The target is a DUF4123 domain-containing protein from Wielerella bovis, or possibly one domain of it: MFYDQKSKWYCLDDLSGKTILNNLYLLCNLGGFGRGVKALLNPLKNNEQCSLFFGLPEDDYHQIRPMIFKIELPSQMLIVQNILQVAKYEDKLQYFVLIESQYMSVGDLQTHLKKFLHGQLKSGRTALVRFYDPVVFTQLEYIWPFDEQKIFWQPLDAWHLWNDNENVGISFIKENHD

The starting design is a minibinder of 75 residues: MLSLQFALGIRGGGPENAEEQAKDYVEIIKEFGVKYVLDDKTKEKIRKVIRENFGDDPELIDEIYKAVVKLLREQ

This is the structural model for those sequences.
């Protein structure tokens, strides 16, 4: 079950006093951001990281594959804010997603999310389900069966994205106790 | 509904032939069956997805884009 609220991550307020207990991951849609993304992500080059497409045919396109970085908190909070500030200046906030999970490693997150990358259409054709694109993600509750939504959210605690069409940050937060 | 029609991607590992890639993408677009106008805004959505799906090869991207637009106009 999902809640939708205005995201503080994309308001670029000072987050230095905030405590985040979950593991935090930055997903970057490299193909959407384009030129300059390597330089922008350089402060994270030694972080735990993975390609979302690792082990899939899509991974052959290194310049478009989404990359996931584990963020070290609290020490890298300002690094994340700087990345989002640059992305906002360039109108590219939609290419960065923040993901929270209480328990998952970056490898666990990769394995989990990979299960949702490919969907079968009514014709039998398979398509790439680009859930890392906010346009796609915001529609998934209308497309995925309820049990698939539960499986997706089982190990996740929050998903934060930028809705470029409405110019607003959105946080999807899993209900903890129900 | 319209936002998703052009936003799905094509599986990797298929042929690098631009015309076959374009046919695959057009089939996905047509799966939704929603009536549309091929205006500049829609063309930009199509180009965005092609770029994000097929990488940093401007020549290939342009070939796929042109083929997609051609196929969409034929129907």
């Amino acid at each position: 079950m999902f809640y939708d609220q205005k995201s503080k991550w994309y308001c670029l307020d000072d987050l230095s006093g905030k405590t985040i207990l979950n593991n935090l991951y930055l997903l970057c849609n490299l193909g959407g951001f384009g030129r300059g993304v390597k330089a922008l992500l350089n402060p994270l080059k030694n972080n735990e990281q993975c390609s979302l497409f690792f082990g899939l045919p899509e991974d052959d396109y290194h310049q478009i594959r989404p990359m996931i970085f584990k963020i070290e908190l609290p020490s890298q909070m300002l690094i994340v804010q700087n990345i989002l500030q640059v992305a906002k200046y360039e109108d590219k906030l939609q290419y960065f997603v923040l993901i929270e999970s209480q328990y998952m490693s970056v490898g666990d997150l990769q394995t989990h999310l990979k299960k949702f990358l490919h969907g079968q259409l009514k014709s039998g054709r398979t398509a790439l389900v680009r859930f890392y694109d906010p346009v796609v993600f915001t529609q998934l509750e209308y497309i995925w069966p309820f049990d698939e939504q539960k499986i997706f959210w089982q190990p996740l605690d929050a998903w934060h994205l930028w809705n470029d069409n409405e110019n607003v940050g959105i946080s999807f937060i899993k209900e903890n106790h129900d | 509904m319209l936002s998703l029609q052009f936003a799905l991607g094509i599986r990797g590992g298929g042929p690098e032939n631009a015309e076959e890639q374009a046919k695959d993408y057009v089939e996905i677009i047509k799966e939704f069956g929603v009536k549309y106008v091929l205006d500049d805004k829609t063309k930009e959505k199509i180009r965005k997805v092609i770029r994000e799906n097929f990488g940093d090869d401007p020549e290939l991207i342009d070939e796929i884009y042109k083929a997609v637009v051609k196929l969409l106009r034929e129907q």

The site on the target includes a strand carrying Arg125, Thr126, Ala127 and Leu128, and a helical stretch carrying Val135, Val136, Gln139, Leu140 and Ile143. Charged loop residues, among them Arg130, Asp133 and Asp164, also belong to it. All structures and binding effects described here are model predictions, and experiments might show otherwise.

Each design is compared with the template, the best sequence up to that point. The first template is the starting design, which cannot be placed on the target with confidence.

Replacing methionine 1 with arginine and arginine 51 with leucine in the binder is expected to lower affinity for the target. The pair adds a charged side chain at the amino terminus and removes one from helix 3. The binder still has no reliable position, so contacts cannot explain the loss, and neither replacement is kept.

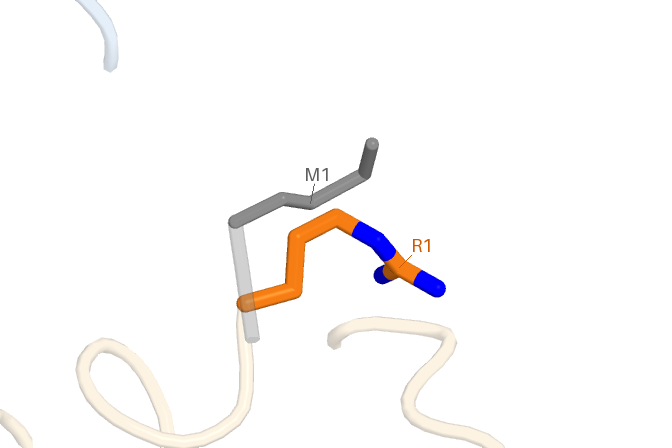
Methionine 1 to arginine, with no target residue near enough to draw; close-ups show the old side chain in gray, the new in orange and target residues in blue. Here and below, any dashes link polar atoms that lie close in one sampled model; the discussion ignores those that don't recur across predictions.

The computed verdict on isoleucine 28 to valine is reduced binding. Valine keeps the branched, nonpolar character of this helix 2 position but is one carbon smaller. The binding arrangement remains uncertain, leaving the cause unclear, and the template is unchanged.

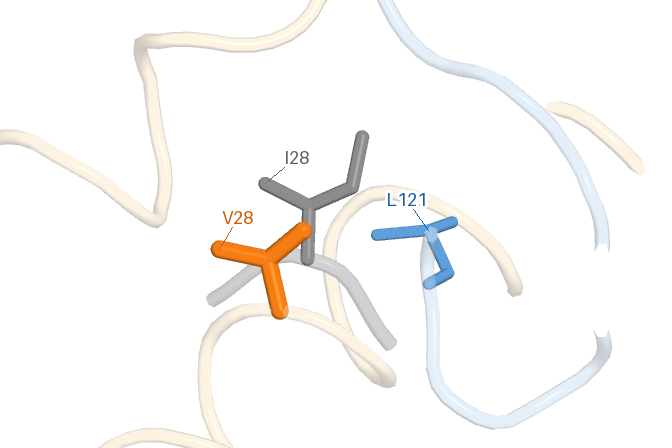
Isoleucine 28 to valine near target Leu121, with the old binder laid onto the new pose.

Introducing glutamate in place of leucine 8 lowers the binder's predicted affinity. A negative charge replaces a hydrophobic side chain in helix 1, but there is no dependable interface against which to judge it. Leucine stays.

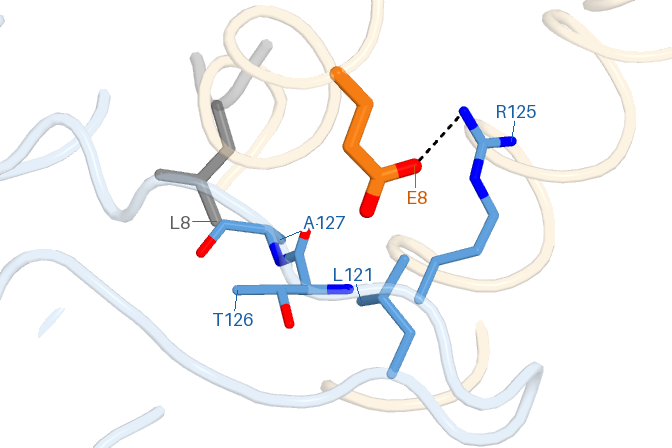
Leucine 8 to glutamate near target Leu121, Arg125, Thr126 and Ala127, with the old binder laid onto the new pose.

The variant glutamate 52 to histidine is predicted to be affinity-lowering. It exchanges an acid in helix 3 for a mostly neutral ring. Again the binder's placement is too doubtful to supply a reason, and the design is set aside.

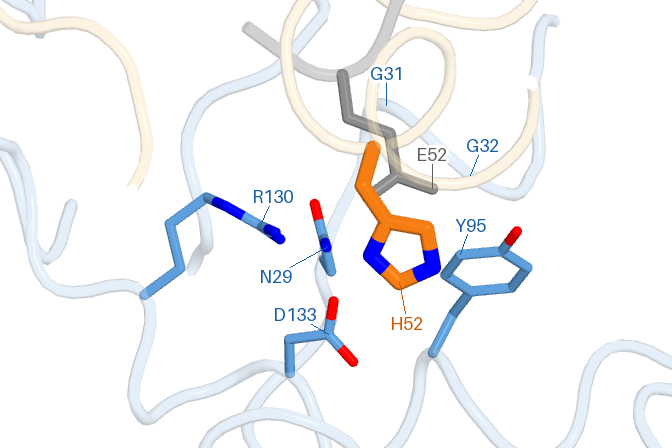
Glutamate 52 to histidine, with target Gly31, Gly32, Tyr95, Arg130 and Asp133.

Modelled affinity after leucine 8 to proline and glycine 55 to serine stands below that of the template. Proline tends to disrupt a helix, and serine allows a loop fewer conformations than glycine does. Either could matter, but the complex remains poorly defined and the two effects cannot be separated. Both are dropped.

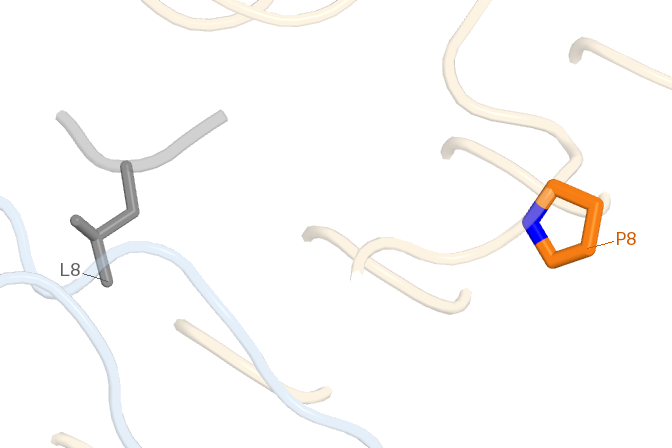
Leucine 8 to proline, with the old binder laid onto the new pose and no target residue near enough to draw.

The predicted grip of the arginine 11 to isoleucine variant tightens, and the binder now takes up a well-defined position. Its Ile11, in the loop after helix 1, forms a backbone-to-backbone hydrogen bond with target Leu128 and rests its side chain against target Leu128 and Arg130. Isoleucine favors an extended backbone, which suits pairing with a strand. The old arginine may also have been repelled by the target's Arg130. This design becomes the template.

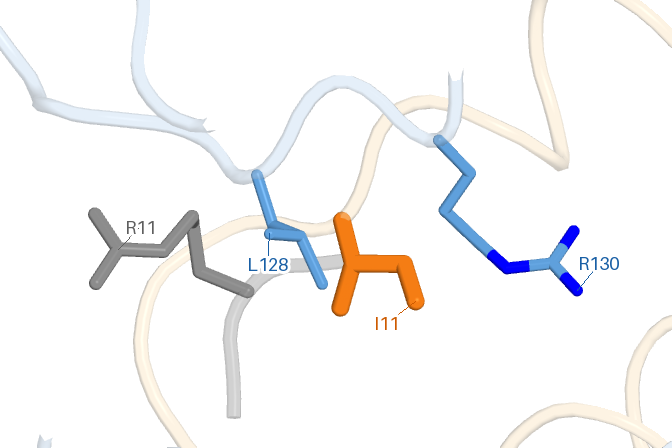
Arginine 11 to isoleucine beside target Leu128 and Arg130, with the old binder laid onto the new pose.

Replacing isoleucine 10 with serine and lysine 48 with histidine is expected to lower affinity sharply. In the template, the binder's Ile10 lies against target Val129, and its Lys48, in helix 3, forms a salt bridge with target Asp164. Serine offers little nonpolar surface, and histidine is shorter than lysine and usually uncharged. The variant can no longer be placed reliably, although either replacement could be responsible. The template stands.

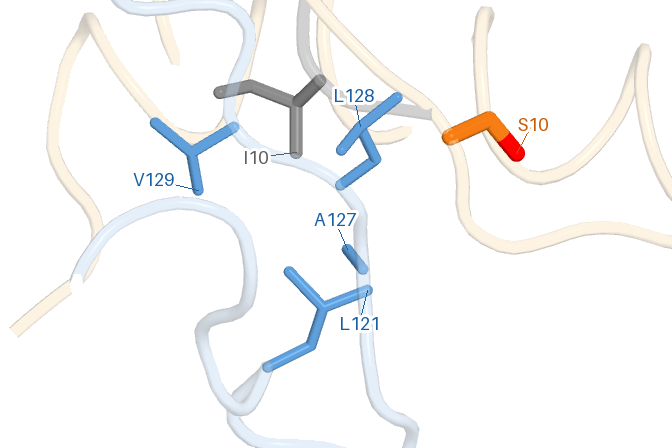
Isoleucine 10 to serine near target Leu121, Ala127, Leu128 and Val129, with the variant laid onto the earlier design's pose.

The computed verdict on glutamine 5 to glutamate together with glycine 14 to phenylalanine is greatly improved binding. In helix 1, Glu5 keeps the glutamine's contact with target Val135 but lacks its hydrogen bond to target Asn165 in this model. In the binder's loop, Gly14 has no steady partner, whereas Phe14 lays an aromatic ring against target Tyr61 and Ile64. The binder's Phe6 also gains contact with target Leu140. The added hydrophobic burial is a plausible explanation, but neither replacement is tested alone. Both enter the template.

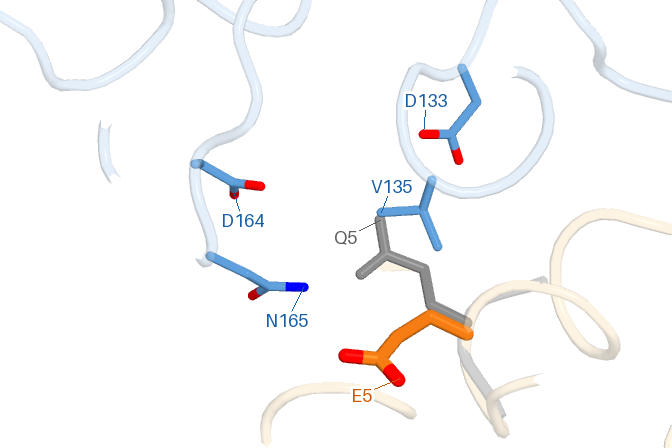
Glutamine 5 to glutamate, with target Asp133, Val135, Asp164 and Asn165.

Introducing proline in place of glycine 12 greatly lowers the binder's predicted affinity. Both residues only graze target Arg125, Thr126 and Ala127, so the contacts do not explain the drop. Proline restricts the backbone, and in this sequence it may stiffen the loop without gaining useful contact. The design is not adopted.

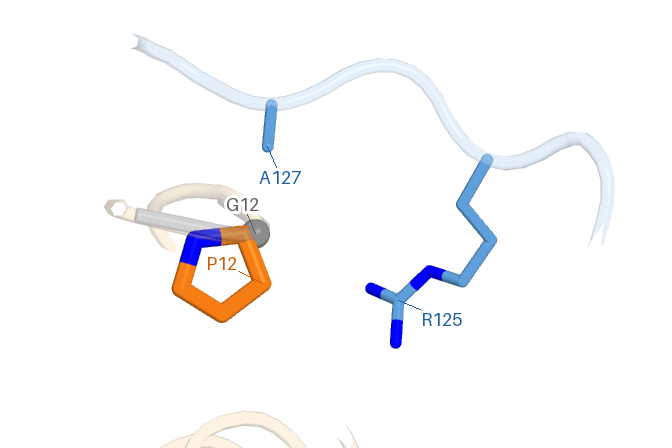
Glycine 12 to proline beside target Arg125 and Ala127.

The variant combining isoleucine 10 to proline with glutamate 31 to aspartate is predicted to be strongly affinity-lowering. Ile10 supplies the contact with target Val129. Glu31, in helix 2, lies along target Leu121 and Lys122 and hydrogen bonds to the backbone of target Lys122 and Ser123, as well as to the serine side chain. Proline may distort the binder's loop, and the shorter aspartate may not reach these partners. The well-defined placement is lost, and both replacements are discarded.

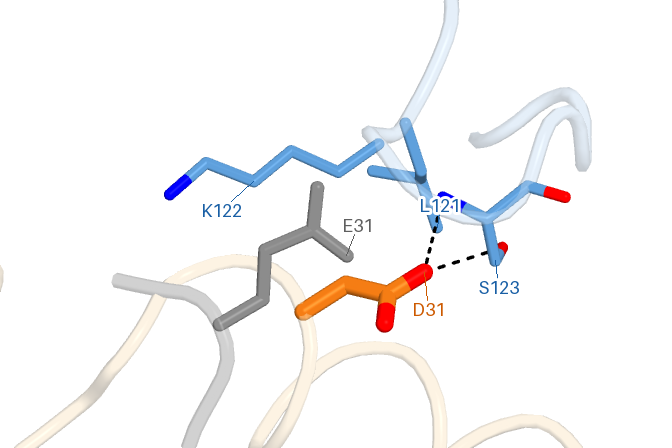
Glutamate 31 to aspartate, with target Leu121, Lys122 and Ser123.

Modelled affinity after glycine 12 to proline combined with isoleucine 28 to valine stands above that of the template. Where glycine only skims the target, Pro12 now settles against target Leu121 and Arg125. Val28 largely gives up the isoleucine's contact with that same Leu121, and the binder's Glu27 gains a hydrogen bond to target Ser123.

Proline alone is strongly unfavorable in this same template, so valine makes the difference, although valine alone is unfavorable in the starting design. A reasonable inference is that shrinking residue 28 makes room for the proline ring beside the target's Leu121. The pair is carried forward.

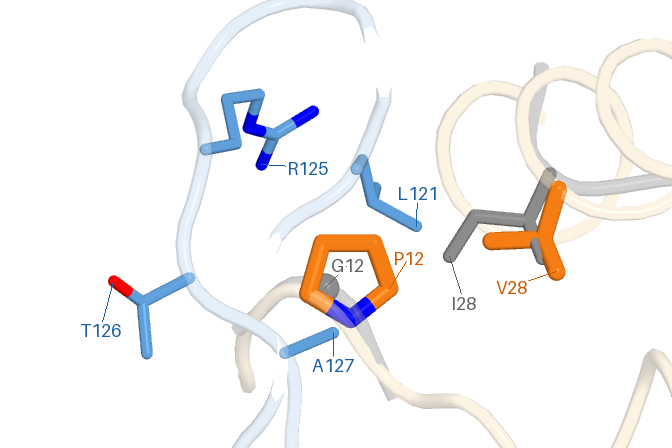
Glycine 12 to proline and isoleucine 28 to valine, with target Leu121, Arg125, Thr126 and Ala127.

The predicted grip of the variant with leucine 2 to phenylalanine and glutamate 31 to asparagine loosens. Leu2 touches target Gln139, Tyr142 and Ile143, whereas Phe2 misses Tyr142. Asn31 keeps the glutamate's contacts with target Leu121 and Lys122 and adds a hydrogen bond from its own backbone to Lys122, while the binder's Glu27 gains contact with Leu121.

The losses cluster near the binder's amino terminus: Ser3 loses a backbone hydrogen bond to target Gln139, Glu5 leaves target Val135, and Phe6 leaves target Leu140. The bulkier ring may displace this segment, though the paired replacement prevents a firm assignment. Neither is kept.

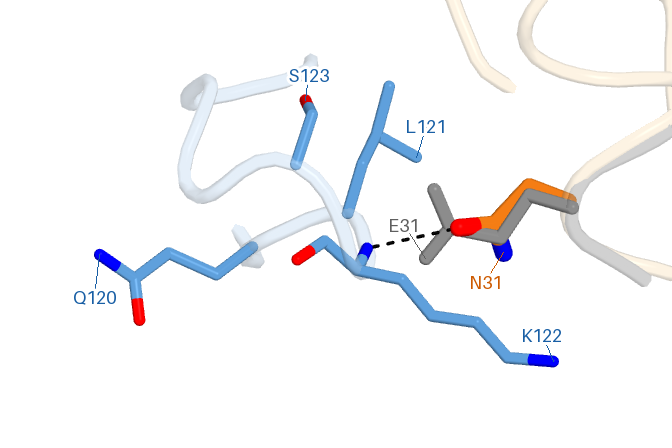
Glutamate 31 to asparagine, with target Gln120, Leu121, Lys122 and Ser123.

Replacing aspartate 24 with asparagine and phenylalanine 54 with glutamine is expected to raise affinity. In helix 2, the aspartate's salt bridge to target Arg125 becomes a neutral hydrogen bond. In helix 3, both phenylalanine and glutamine only brush target Ile64. These contacts offer no clear reason for the gain, but they suggest that an acid at position 24 is dispensable. This design becomes the template.

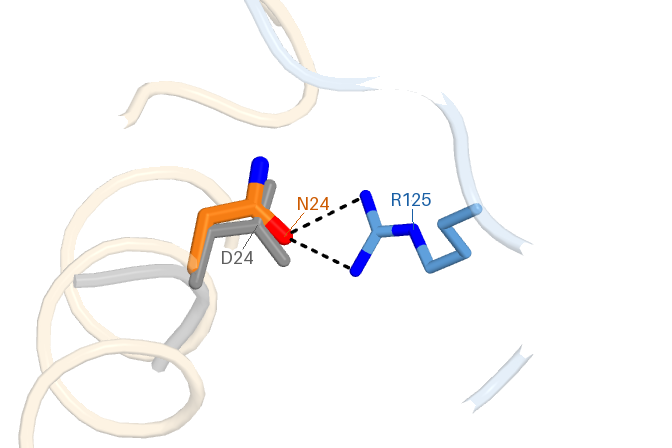
Aspartate 24 to asparagine beside target Arg125.

The computed verdict on isoleucine 11 to alanine is reduced binding. Alanine keeps the backbone hydrogen bond to target Leu128 but loses the side-chain packing against target Leu128 and Arg130. New backbone hydrogen bonds link binder residues 9 and 11 to Arg130, and residue 10 to Leu128. Meanwhile, Pro12 shifts from target Arg125 to Thr126, and Glu5 loses a hydrogen bond to target Asn165 that is present in the current template. The extra backbone bonds apparently cannot make up for the missing nonpolar bulk, and isoleucine stays.

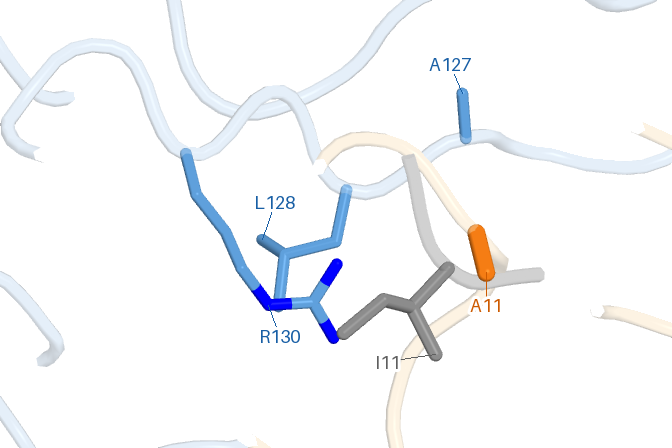
Isoleucine 11 to alanine, with target Ala127, Leu128 and Arg130.

Introducing glutamate for glycine 9 and leucine for isoleucine 11 greatly lowers predicted affinity. Gly9, in helix 1, makes a backbone-to-backbone hydrogen bond with target Arg130. Glu9 loses that bond and presses against target Arg130, Asp133 and Val136, gaining a salt bridge to the arginine but bringing its negative charge close to the aspartate. Leu11 keeps the hydrogen bond and packing with target Leu128 but no longer lies against Arg130.

Elsewhere in the binder, Phe6 parts from target Leu140, Val28 parts from target Leu121, and Glu52 moves from target Gly31 to Gly32. Crowding, charge repulsion and the altered branching at position 11 may all contribute. The template is unchanged.

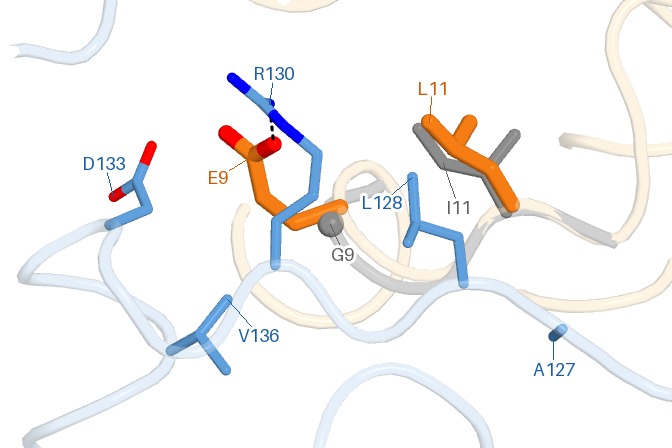
Glycine 9 to glutamate and isoleucine 11 to leucine, with target Ala127, Leu128, Arg130, Asp133 and Val136.

The variant combining glycine 9 to glutamine with phenylalanine 14 to lysine is predicted to be strongly affinity-lowering. Gln9 keeps the backbone bond to target Arg130, adds hydrogen bonds to target Arg130 and Asp133, and touches target Val136. The binder's Pro12 also gains a backbone hydrogen bond to target Arg125. However, Lys14 retains only Tyr61 from the phenylalanine's target partners, losing Ile64 and Leu128.

Once again the binder's Phe6 parts from target Leu140. Because this happens with both glutamate and glutamine at position 9, a long side chain there may push helix 1 away whatever its charge, though neither is tested alone. Both replacements are discarded.

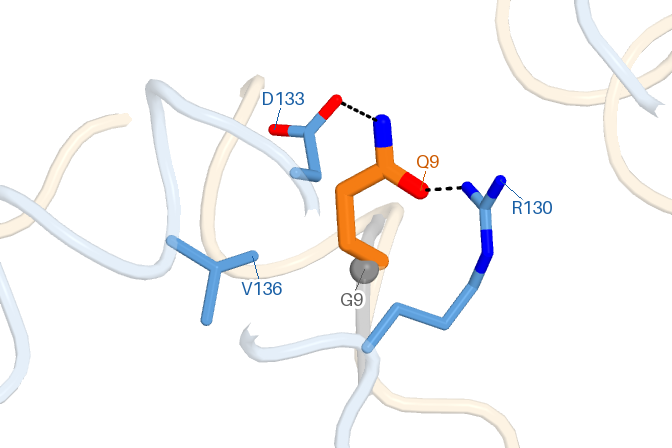
Glycine 9 to glutamine, with target Arg130, Asp133 and Val136.

The best design overall carries Glu5, Ile11, Pro12, Phe14, Asn24, Val28 and Gln54. It has a confidently modelled interface and is predicted to bind far better than the starting design.

Its sequence is: MLSLEFALGIIPGFPENAEEQAKNYVEVIKEFGVKYVLDDKTKEKIRKVIRENQGDDPELIDEIYKAVVKLLREQ

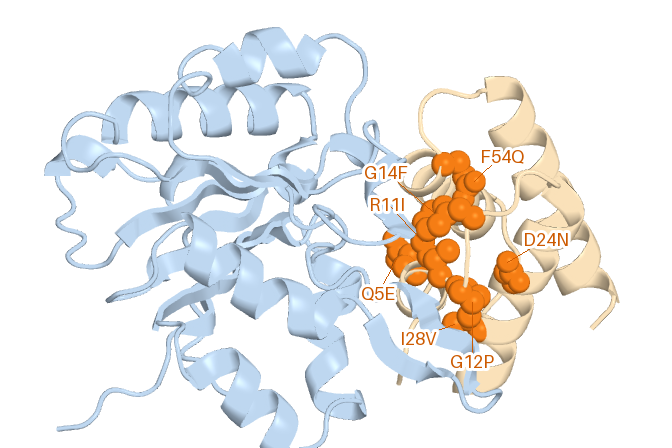
The final complex, with the target in pale blue, the binder in pale orange and the side chains that differ from the start as orange spheres.

Against this target, the predictions favor a binder that pairs its backbone with target Leu128 and Arg130 and surrounds that pairing with hydrophobic contacts. The clearest preference is for isoleucine at binder position 11, over both arginine and alanine. Evidence from paired replacements also favors glycine at 9, isoleucine at 10 against target Val129, and an aromatic ring at 14 against target Tyr61, Ile64 and Leu128. Proline at 12 is favored when accompanied by the smaller valine at 28, with both meeting target Leu121.

On the target's helical face, the models place binder Leu2 against Gln139, Tyr142 and Ile143, and binder Phe6 against Val136, Gln139, Leu140 and Ile143. Polar support comes from binder Asn24 and Glu27 at target Arg125, binder Glu31 at the backbone of target Lys122, binder Lys48 at target Asp164, and binder Glu52 at target Tyr95 and Arg130.

The predictions argue against long side chains at position 9, serine or proline at 10, lysine at 14, and proline at 12 with isoleucine still at 28, although only the last of these is tested alone. Above all, they disfavor gaining hydrogen bonds or salt bridges at the expense of the hydrophobic packing made by binder positions 6, 11 and 14.